A tryptophan in a helix near the N terminus is the most distinctive residue of this site on ribonuclease VapC from Hyphomicrobiales. The binder was an antibody Fv, numbered sequentially along each chain. All structures and outcomes here were computed, not measured, and real binding may differ.

Target: MTVVDASVAIKWFVEEPNSDAAREVLLTGGFLSAPMHVMAEVARGLLRRRRAGDLSSEDAKTVLARLPAMVALAPMQDPAPLAFDIADRAHVTIYDAFYVALADRQDDVLITADRRLCEGIAATPWEGRIQHLLERASPRGSIQDK

Starting Fv: VH: QVQLVQSGAEVKKPGSSVKVSCKASGGTLKNLLISWVRQAPGQGLEWMGWILPSYGTANYAQKFQGRVIITADESSNTAYMELNSLKSEDTAVYYCAKYRFESRGNVIIDYDFALDIWGQGTMVTVSS VL: DIVLTQTPLSLPVSLGDQASISCRSSQSLLENNGLTYLHWYLQKPGQSPKLLIYKVSNRASGVPDRFSGSGSGTDFTLKISRVEAEDLGVYFCSQSTRSARTTFGAGTKLELK

Here is the predicted structure of the unmutated complex.
Amino acid sequence: MTVVDASVAIKWFVEEPNSDAAREVLLTGGFLSAPMHVMAEVARGLLRRRRAGDLSSEDAKTVLARLPAMVALAPMQDPAPLAFDIADRAHVTIYDAFYVALADRQDDVLITADRRLCEGIAATPWEGRIQHLLERASPRGSIQDK
Amino acid sequence: QVQLVQSGAEVKKPGSSVKVSCKASGGTLKNLLISWVRQAPGQGLEWMGWILPSYGTANYAQKFQGRVIITADESSNTAYMELNSLKSEDTAVYYCAKYRFESRGNVIIDYDFALDIWGQGTMVTVSS
Amino acid sequence: DIVLTQTPLSLPVSLGDQASISCRSSQSLLENNGLTYLHWYLQKPGQSPKLLIYKVSNRASGVPDRFSGSGSGTDFTLKISRVEAEDLGVYFCSQSTRSARTTFGAGTKLELK
Repeated sequence: MTVVDASVAIKWFVEEPNSDAAREVLLTGGFLSAPMHVMAEVARGLLRRRRAGDLSSEDAKTVLARLPAMVALAPMQDPAPLAFDIADRAHVTIYDAFYVALADRQDDVLITADRRLCEGIAATPWEGRIQHLLERASPRGSIQDK
Repeated sequence: QVQLVQSGAEVKKPGSSVKVSCKASGGTLKNLLISWVRQAPGQGLEWMGWILPSYGTANYAQKFQGRVIITADESSNTAYMELNSLKSEDTAVYYCAKYRFESRGNVIIDYDFALDIWGQGTMVTVSS
Repeated sequence: DIVLTQTPLSLPVSLGDQASISCRSSQSLLENNGLTYLHWYLQKPGQSPKLLIYKVSNRASGVPDRFSGSGSGTDFTLKISRVEAEDLGVYFCSQSTRSARTTFGAGTKLELK
């Protein structure tokens, strides 16, 4: 399963730069998954937008209720030892390391809009487990890709 | 509310190609997901594929893979469907339609994936 | 791809009758996200299809409450409680996946006896 983080998932519900690329991941990415703490990270992003006046509290809660319908929420217990190793060896937070750890355990990739996370994983054994949203490979089934 | 306005009817010979246009008005094509559906005379509806115009990604029904090319041009606010190697069985009305996303302001609350706005249809007749 | 089978293919009625149309899927339409993307359209003579019901039971804007949808898994039903002249035409069920891949049933023609 392809892993997504909060930086991608929030773009599905709240129009931002590169929401079109994030929507393409939703439509063509097959089964999507995320570690369960993605719920808290999306909630934080929605709360920032609520406080800026960009959406209502009721709409934010509706989005949080819909998020599990878009991605399979994976338990944190299984990726936790690997997430610790990644955070210990790379310049990333333990929270971000869970996304990379889940992708590694699933023999797949994390798609993220967070350039700093990509940079923190570069030059590590997990470099192949992460792709930036704008630098991912062309979608399967499209003949209009260059 | 966006409207989808299609190009006019066409008469084609077997072996040729047709390219049907679908122009969005009253809104932008950029954030829509556009489907193409055809209907042979007296027959049912047949899904051909969709396009995500701003990204340029298209997805095709298996039956049409290799014969259909779906594109979009953001500058003209227009989507296109090109069907190649036409046969008499391709005589049909060709519709464009958009998928429904439930929105409140700039927030999408639900992805329904029902086709809620349809173009008027374009009759393509293939005869010798 | 998923096959939708509609029955009946033709449904003769008198105005004021109740009508019931069945749609059966070749496999369960319950997605991993817990949702079911089963929709109903009406195509009146000489017109484009129009959305009636989305996601099993939700009426589209402007659709009268005499239309109702129900079902789960593989079996779905559209009901019209009192048929009016404006309800005549061909009814299609349709499914879409979470990736918006779409198929249609063959249609049910609702027509006067």

Residues marked VH or VL are the binder's, and the rest are the target's.

## Mutant 1: VH A58Q

VH A58, in CDR-H2, had no lasting contact with the target. The variant's predicted affinity was essentially maintained. Glutamine found no steady partner either, which probably explains the indifference, and VH W50 lost T28. The starting design stayed.

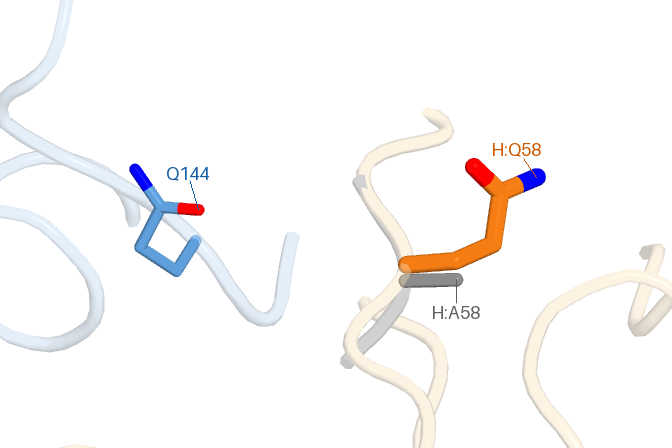
VH A58Q near Q144, with the old side chain gray, the new one orange and target residues blue. Throughout, dashed lines are the polar contacts of just the one model drawn; some don't hold up in repeat predictions, and the text doesn't count them.

## Mutant 2: VH L52V + S54N

In CDR-H2, VH L52 lay against R23, E24 and L27, while VH S54 touched D20. With both substitutions engineered in, the Fv was predicted to be a far looser partner. No reliable binding geometry emerged. Valine may have been too short to reach the helix, but the two effects could not be separated, and neither substitution was kept.

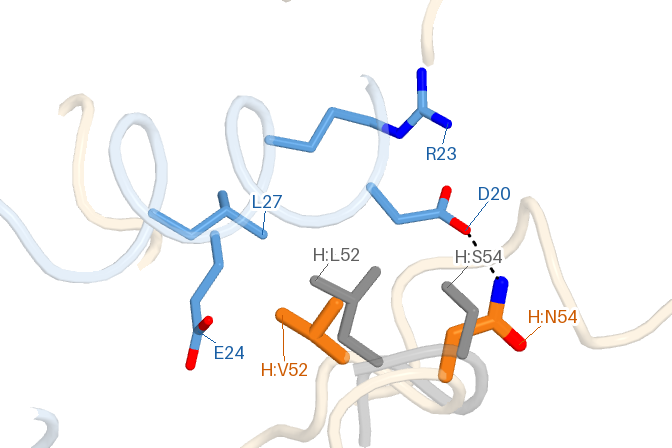
VH L52V + S54N with D20, R23, E24 and L27.

## Mutant 3: VH R104K

VH R104, in CDR-H3, rested against D59 and formed a salt bridge with it. When lysine replaced it, predicted binding persisted about unchanged. The salt bridge moved to E58, and VL K55 came near the like-charged R66. Either cation apparently suited this acidic patch, and arginine stayed.

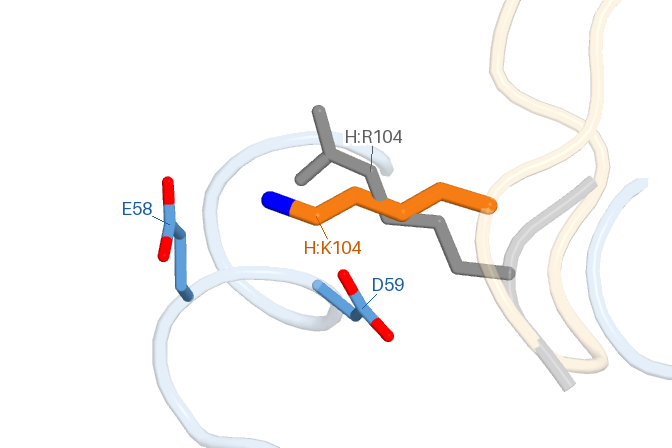
VH R104K with E58 and D59.

## Mutant 4: VH R104L

This time leucine replaced the arginine paired with D59. The predicted effect on binding was strongly detrimental, and the Fv could not be placed with confidence. Since lysine was tolerated, the position likely needed positive charge or a long reach. Leucine was rejected.

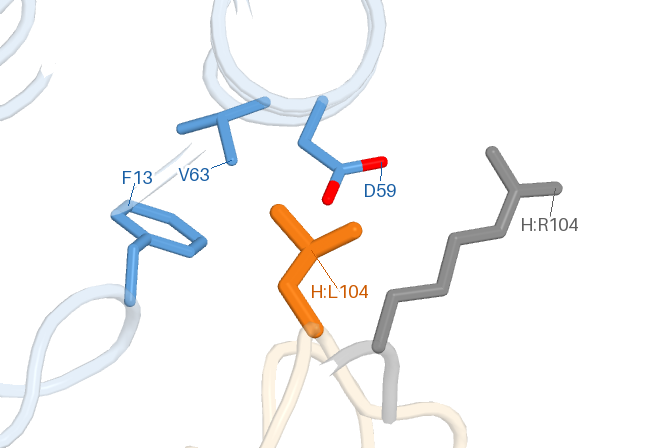
VH R104L with F13, D59 and V63.

## Mutant 5: VH Y111N

VH Y111, in CDR-H3, nestled among W12, R23, L26 and M70 and hydrogen-bonded to the W12 backbone. With asparagine, the modelled binder held the target far less firmly and had no dependable placement. A short amide presumably could not fill this largely hydrophobic pocket, so tyrosine stayed.

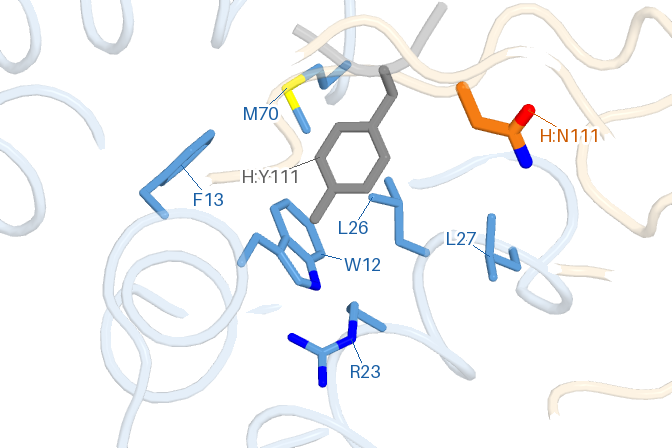
VH Y111N with W12, F13, R23, L26, L27 and M70.

## Mutant 6: VH Y111W

Tryptophan next replaced the same tyrosine in the W12 pocket. This variant's predicted affinity decreased sharply, again without a trustworthy complex. Aromaticity alone seemed insufficient, as the indole is bulkier and lacks tyrosine's hydroxyl. The starting design was still the best design so far.

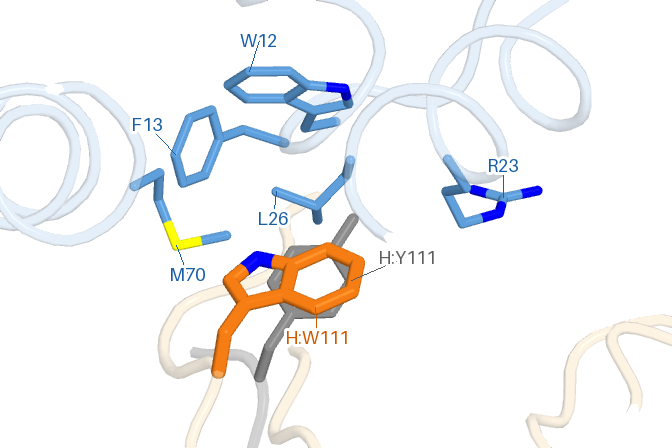
VH Y111W with W12, F13, R23, L26 and M70.

## Mutant 7: VH Y55F + VL N33V

VH Y55, in CDR-H2, touched A21, E24 and P139. VL N33, in CDR-L1, touched A69 and hydrogen-bonded to its backbone. With this pair engineered in, the Fv was predicted to be a tighter partner.

VH F55 lay against D20, A21 and E24, while VL V33 traded the hydrogen bond for nonpolar contact with P68 and A69. VH I109 gained D59 and VH Y111 gained F13, though VH W50 lost T28 and VL K55 approached R66. Valine plausibly suited the small hydrophobic patch, but neither substitution was tested alone. Both were carried forward.

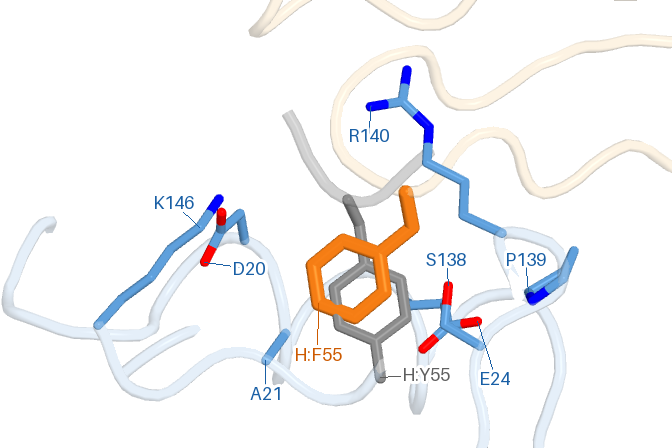
VH Y55F with D20, A21, E24, S138, P139, R140 and K146.

## Mutant 8: VH L52F

In the best design so far, VH L52 touched E24 and L27. When phenylalanine was introduced, predicted binding strengthened. The ring also reached D20 and R23, so broader coverage of the helix was the likely benefit. VH R104 gained a hydrogen bond to T62, while the backbone bond from VH N106 to E15 and the salt bridge from VH D110 to R66 disappeared. This became the best design so far.

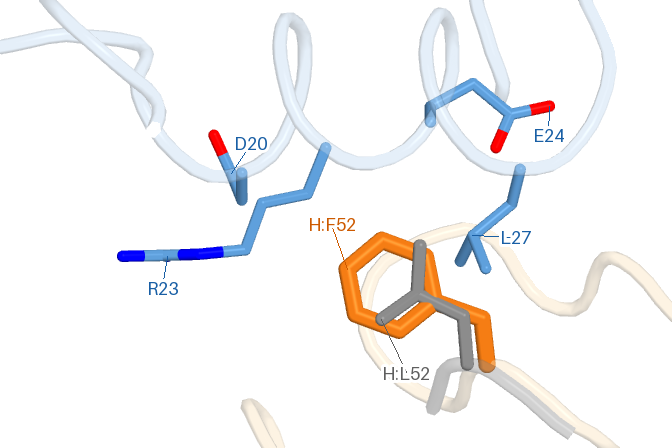
VH L52F with D20, R23, E24 and L27.

## Mutant 9: VH N106D + D110P

In CDR-H3, VH N106 only grazed F13 and D54, and VH D110 brushed R66. The pair's computed effect on binding was very unfavorable. VH D106 sat loosely near residues including the acidic D54 and D59. VH P110 moved against W12, F13, L26 and M70, and VH Y111 lost its hold on W12, hydrogen bond included. Proline may have displaced the tyrosine, though charge repulsion could also have contributed. Both were dropped.

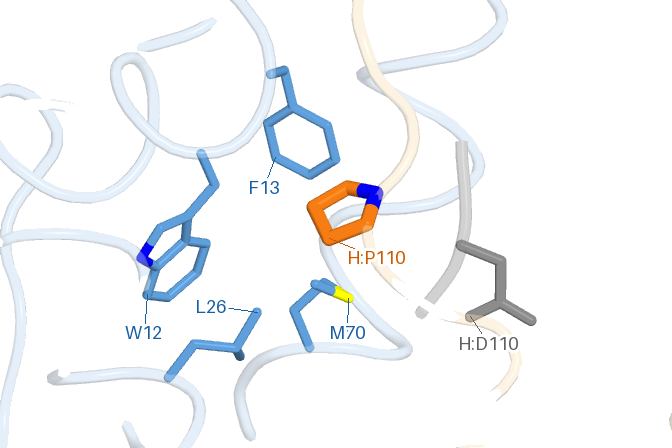
VH D110P with W12, F13, L26 and M70, the old binder superimposed on the new pose.

## Mutant 10: VH L33M

VH L33, in CDR-H1, leaned on L27. With methionine, the binder was predicted to hold the target much less firmly. The L27 contact survived, but VH F52 lost D20 and E24, and VH F55 slid from A21 toward R23 and L27. The longer side chain may have disturbed the seating of CDR-H2, and leucine was retained.

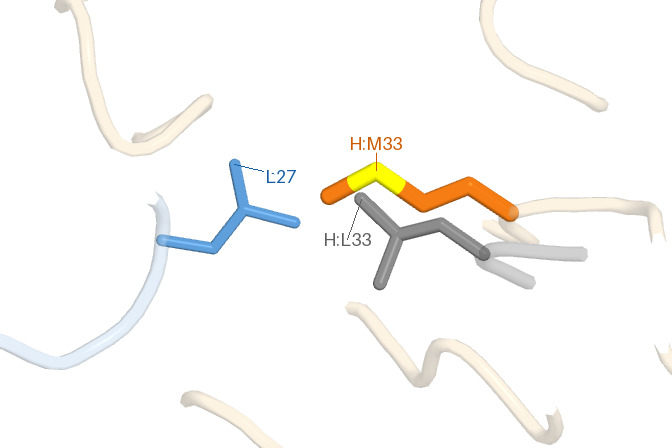
VH L33M with L27.

## Mutant 11: VH F55R

VH F55 lay across D20, A21, E24 and A137. The arginine variant's predicted affinity increased. VH R55 kept the contacts with D20, A21 and E24 and added a salt bridge to E24, while VL R98 gained M70. Arginine probably covered the helix much as the rings had while also complementing its negative charge. It was carried forward.

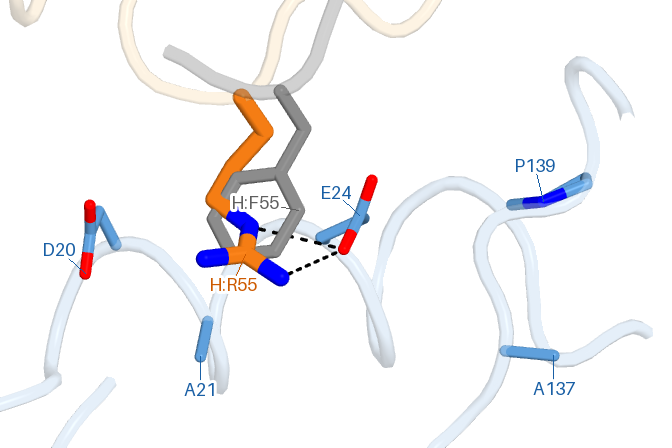
VH F55R with D20, A21, E24, A137 and P139.

## Mutant 12: VH W50E

VH W50, in CDR-H2, pressed against L27. With glutamate engineered in, the Fv was expected to be a much looser partner. VH E50 hardly reached L27, the binder shifted, and the hydrogen bond from VH S54 to D20 was lost. A carboxylate was likely poor cover for a leucine, so tryptophan stayed.

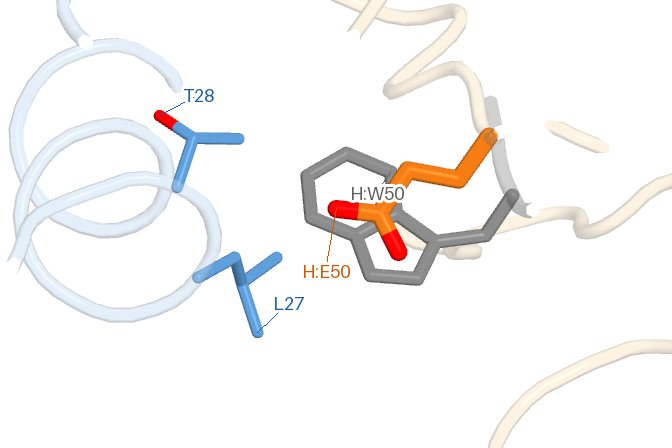
VH W50E with L27 and T28.

## Mutant 13: VH R104M + Y111P

VH R104 still paired with D59, and VH Y111 filled the W12 pocket, now also hydrogen-bonding to R23. When both were replaced, predicted binding weakened greatly. Methionine had no steady contact, and proline merely skimmed M70. Either loss might have sufficed, given the earlier single substitutions at these positions. The pair was discarded.

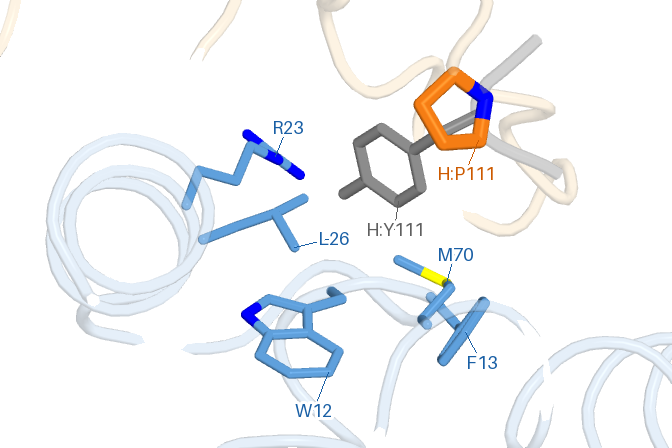
VH Y111P with W12, F13, R23, L26 and M70.

## Mutant 14: VH F52E + S54D

VH F52 covered D20, R23, E24 and L27, and VH S54 hydrogen-bonded to D20. The predicted effect of the two substitutions was severely detrimental. VH E52 formed a salt bridge with R23 but sat near E24 and lost L27, while VH D54 faced D20. Repulsion and the missing ring probably outweighed the new bridge, and neither substitution was kept.

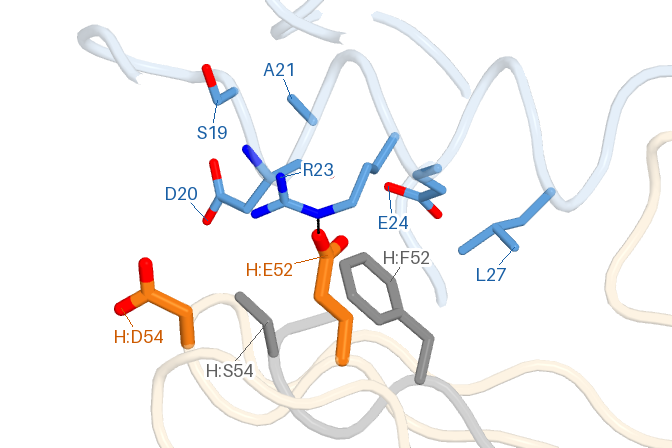
VH F52E + S54D with S19, D20, A21, R23, E24 and L27.

## The final design and the target's preferences

The best design overall was mutant 11, carrying VH L52F + Y55R and VL N33V relative to the start. Its interface was confidently modelled, and its predicted binding was far better than the starting Fv's.

Final Fv: VH: QVQLVQSGAEVKKPGSSVKVSCKASGGTLKNLLISWVRQAPGQGLEWMGWIFPSRGTANYAQKFQGRVIITADESSNTAYMELNSLKSEDTAVYYCAKYRFESRGNVIIDYDFALDIWGQGTMVTVSS VL: DIVLTQTPLSLPVSLGDQASISCRSSQSLLENVGLTYLHWYLQKPGQSPKLLIYKVSNRASGVPDRFSGSGSGTDFTLKISRVEAEDLGVYFCSQSTRSARTTFGAGTKLELK

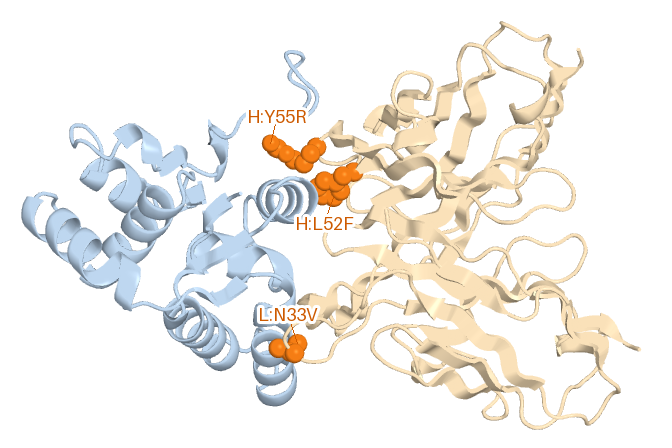
The final complex, with the target pale blue, the binder pale orange and side chains that differ from the start as orange spheres.

The predictions favored tyrosine at VH 111 for the W12 pocket and a long cation at VH 104 for E58 or D59. Around L27 they favored hydrophobic cover from VH L33, W50 and F52, and beside E24 an arginine at VH 55. VL V33 fitted against P68, although its own contribution was never isolated.

They argued against replacing VH Y111, removing the charge at VH 104, and swapping VH L33 even for methionine. They also disfavored acidic residues facing D20, E24 or L27 and, less certainly, proline at VH 110 together with aspartate at VH 106.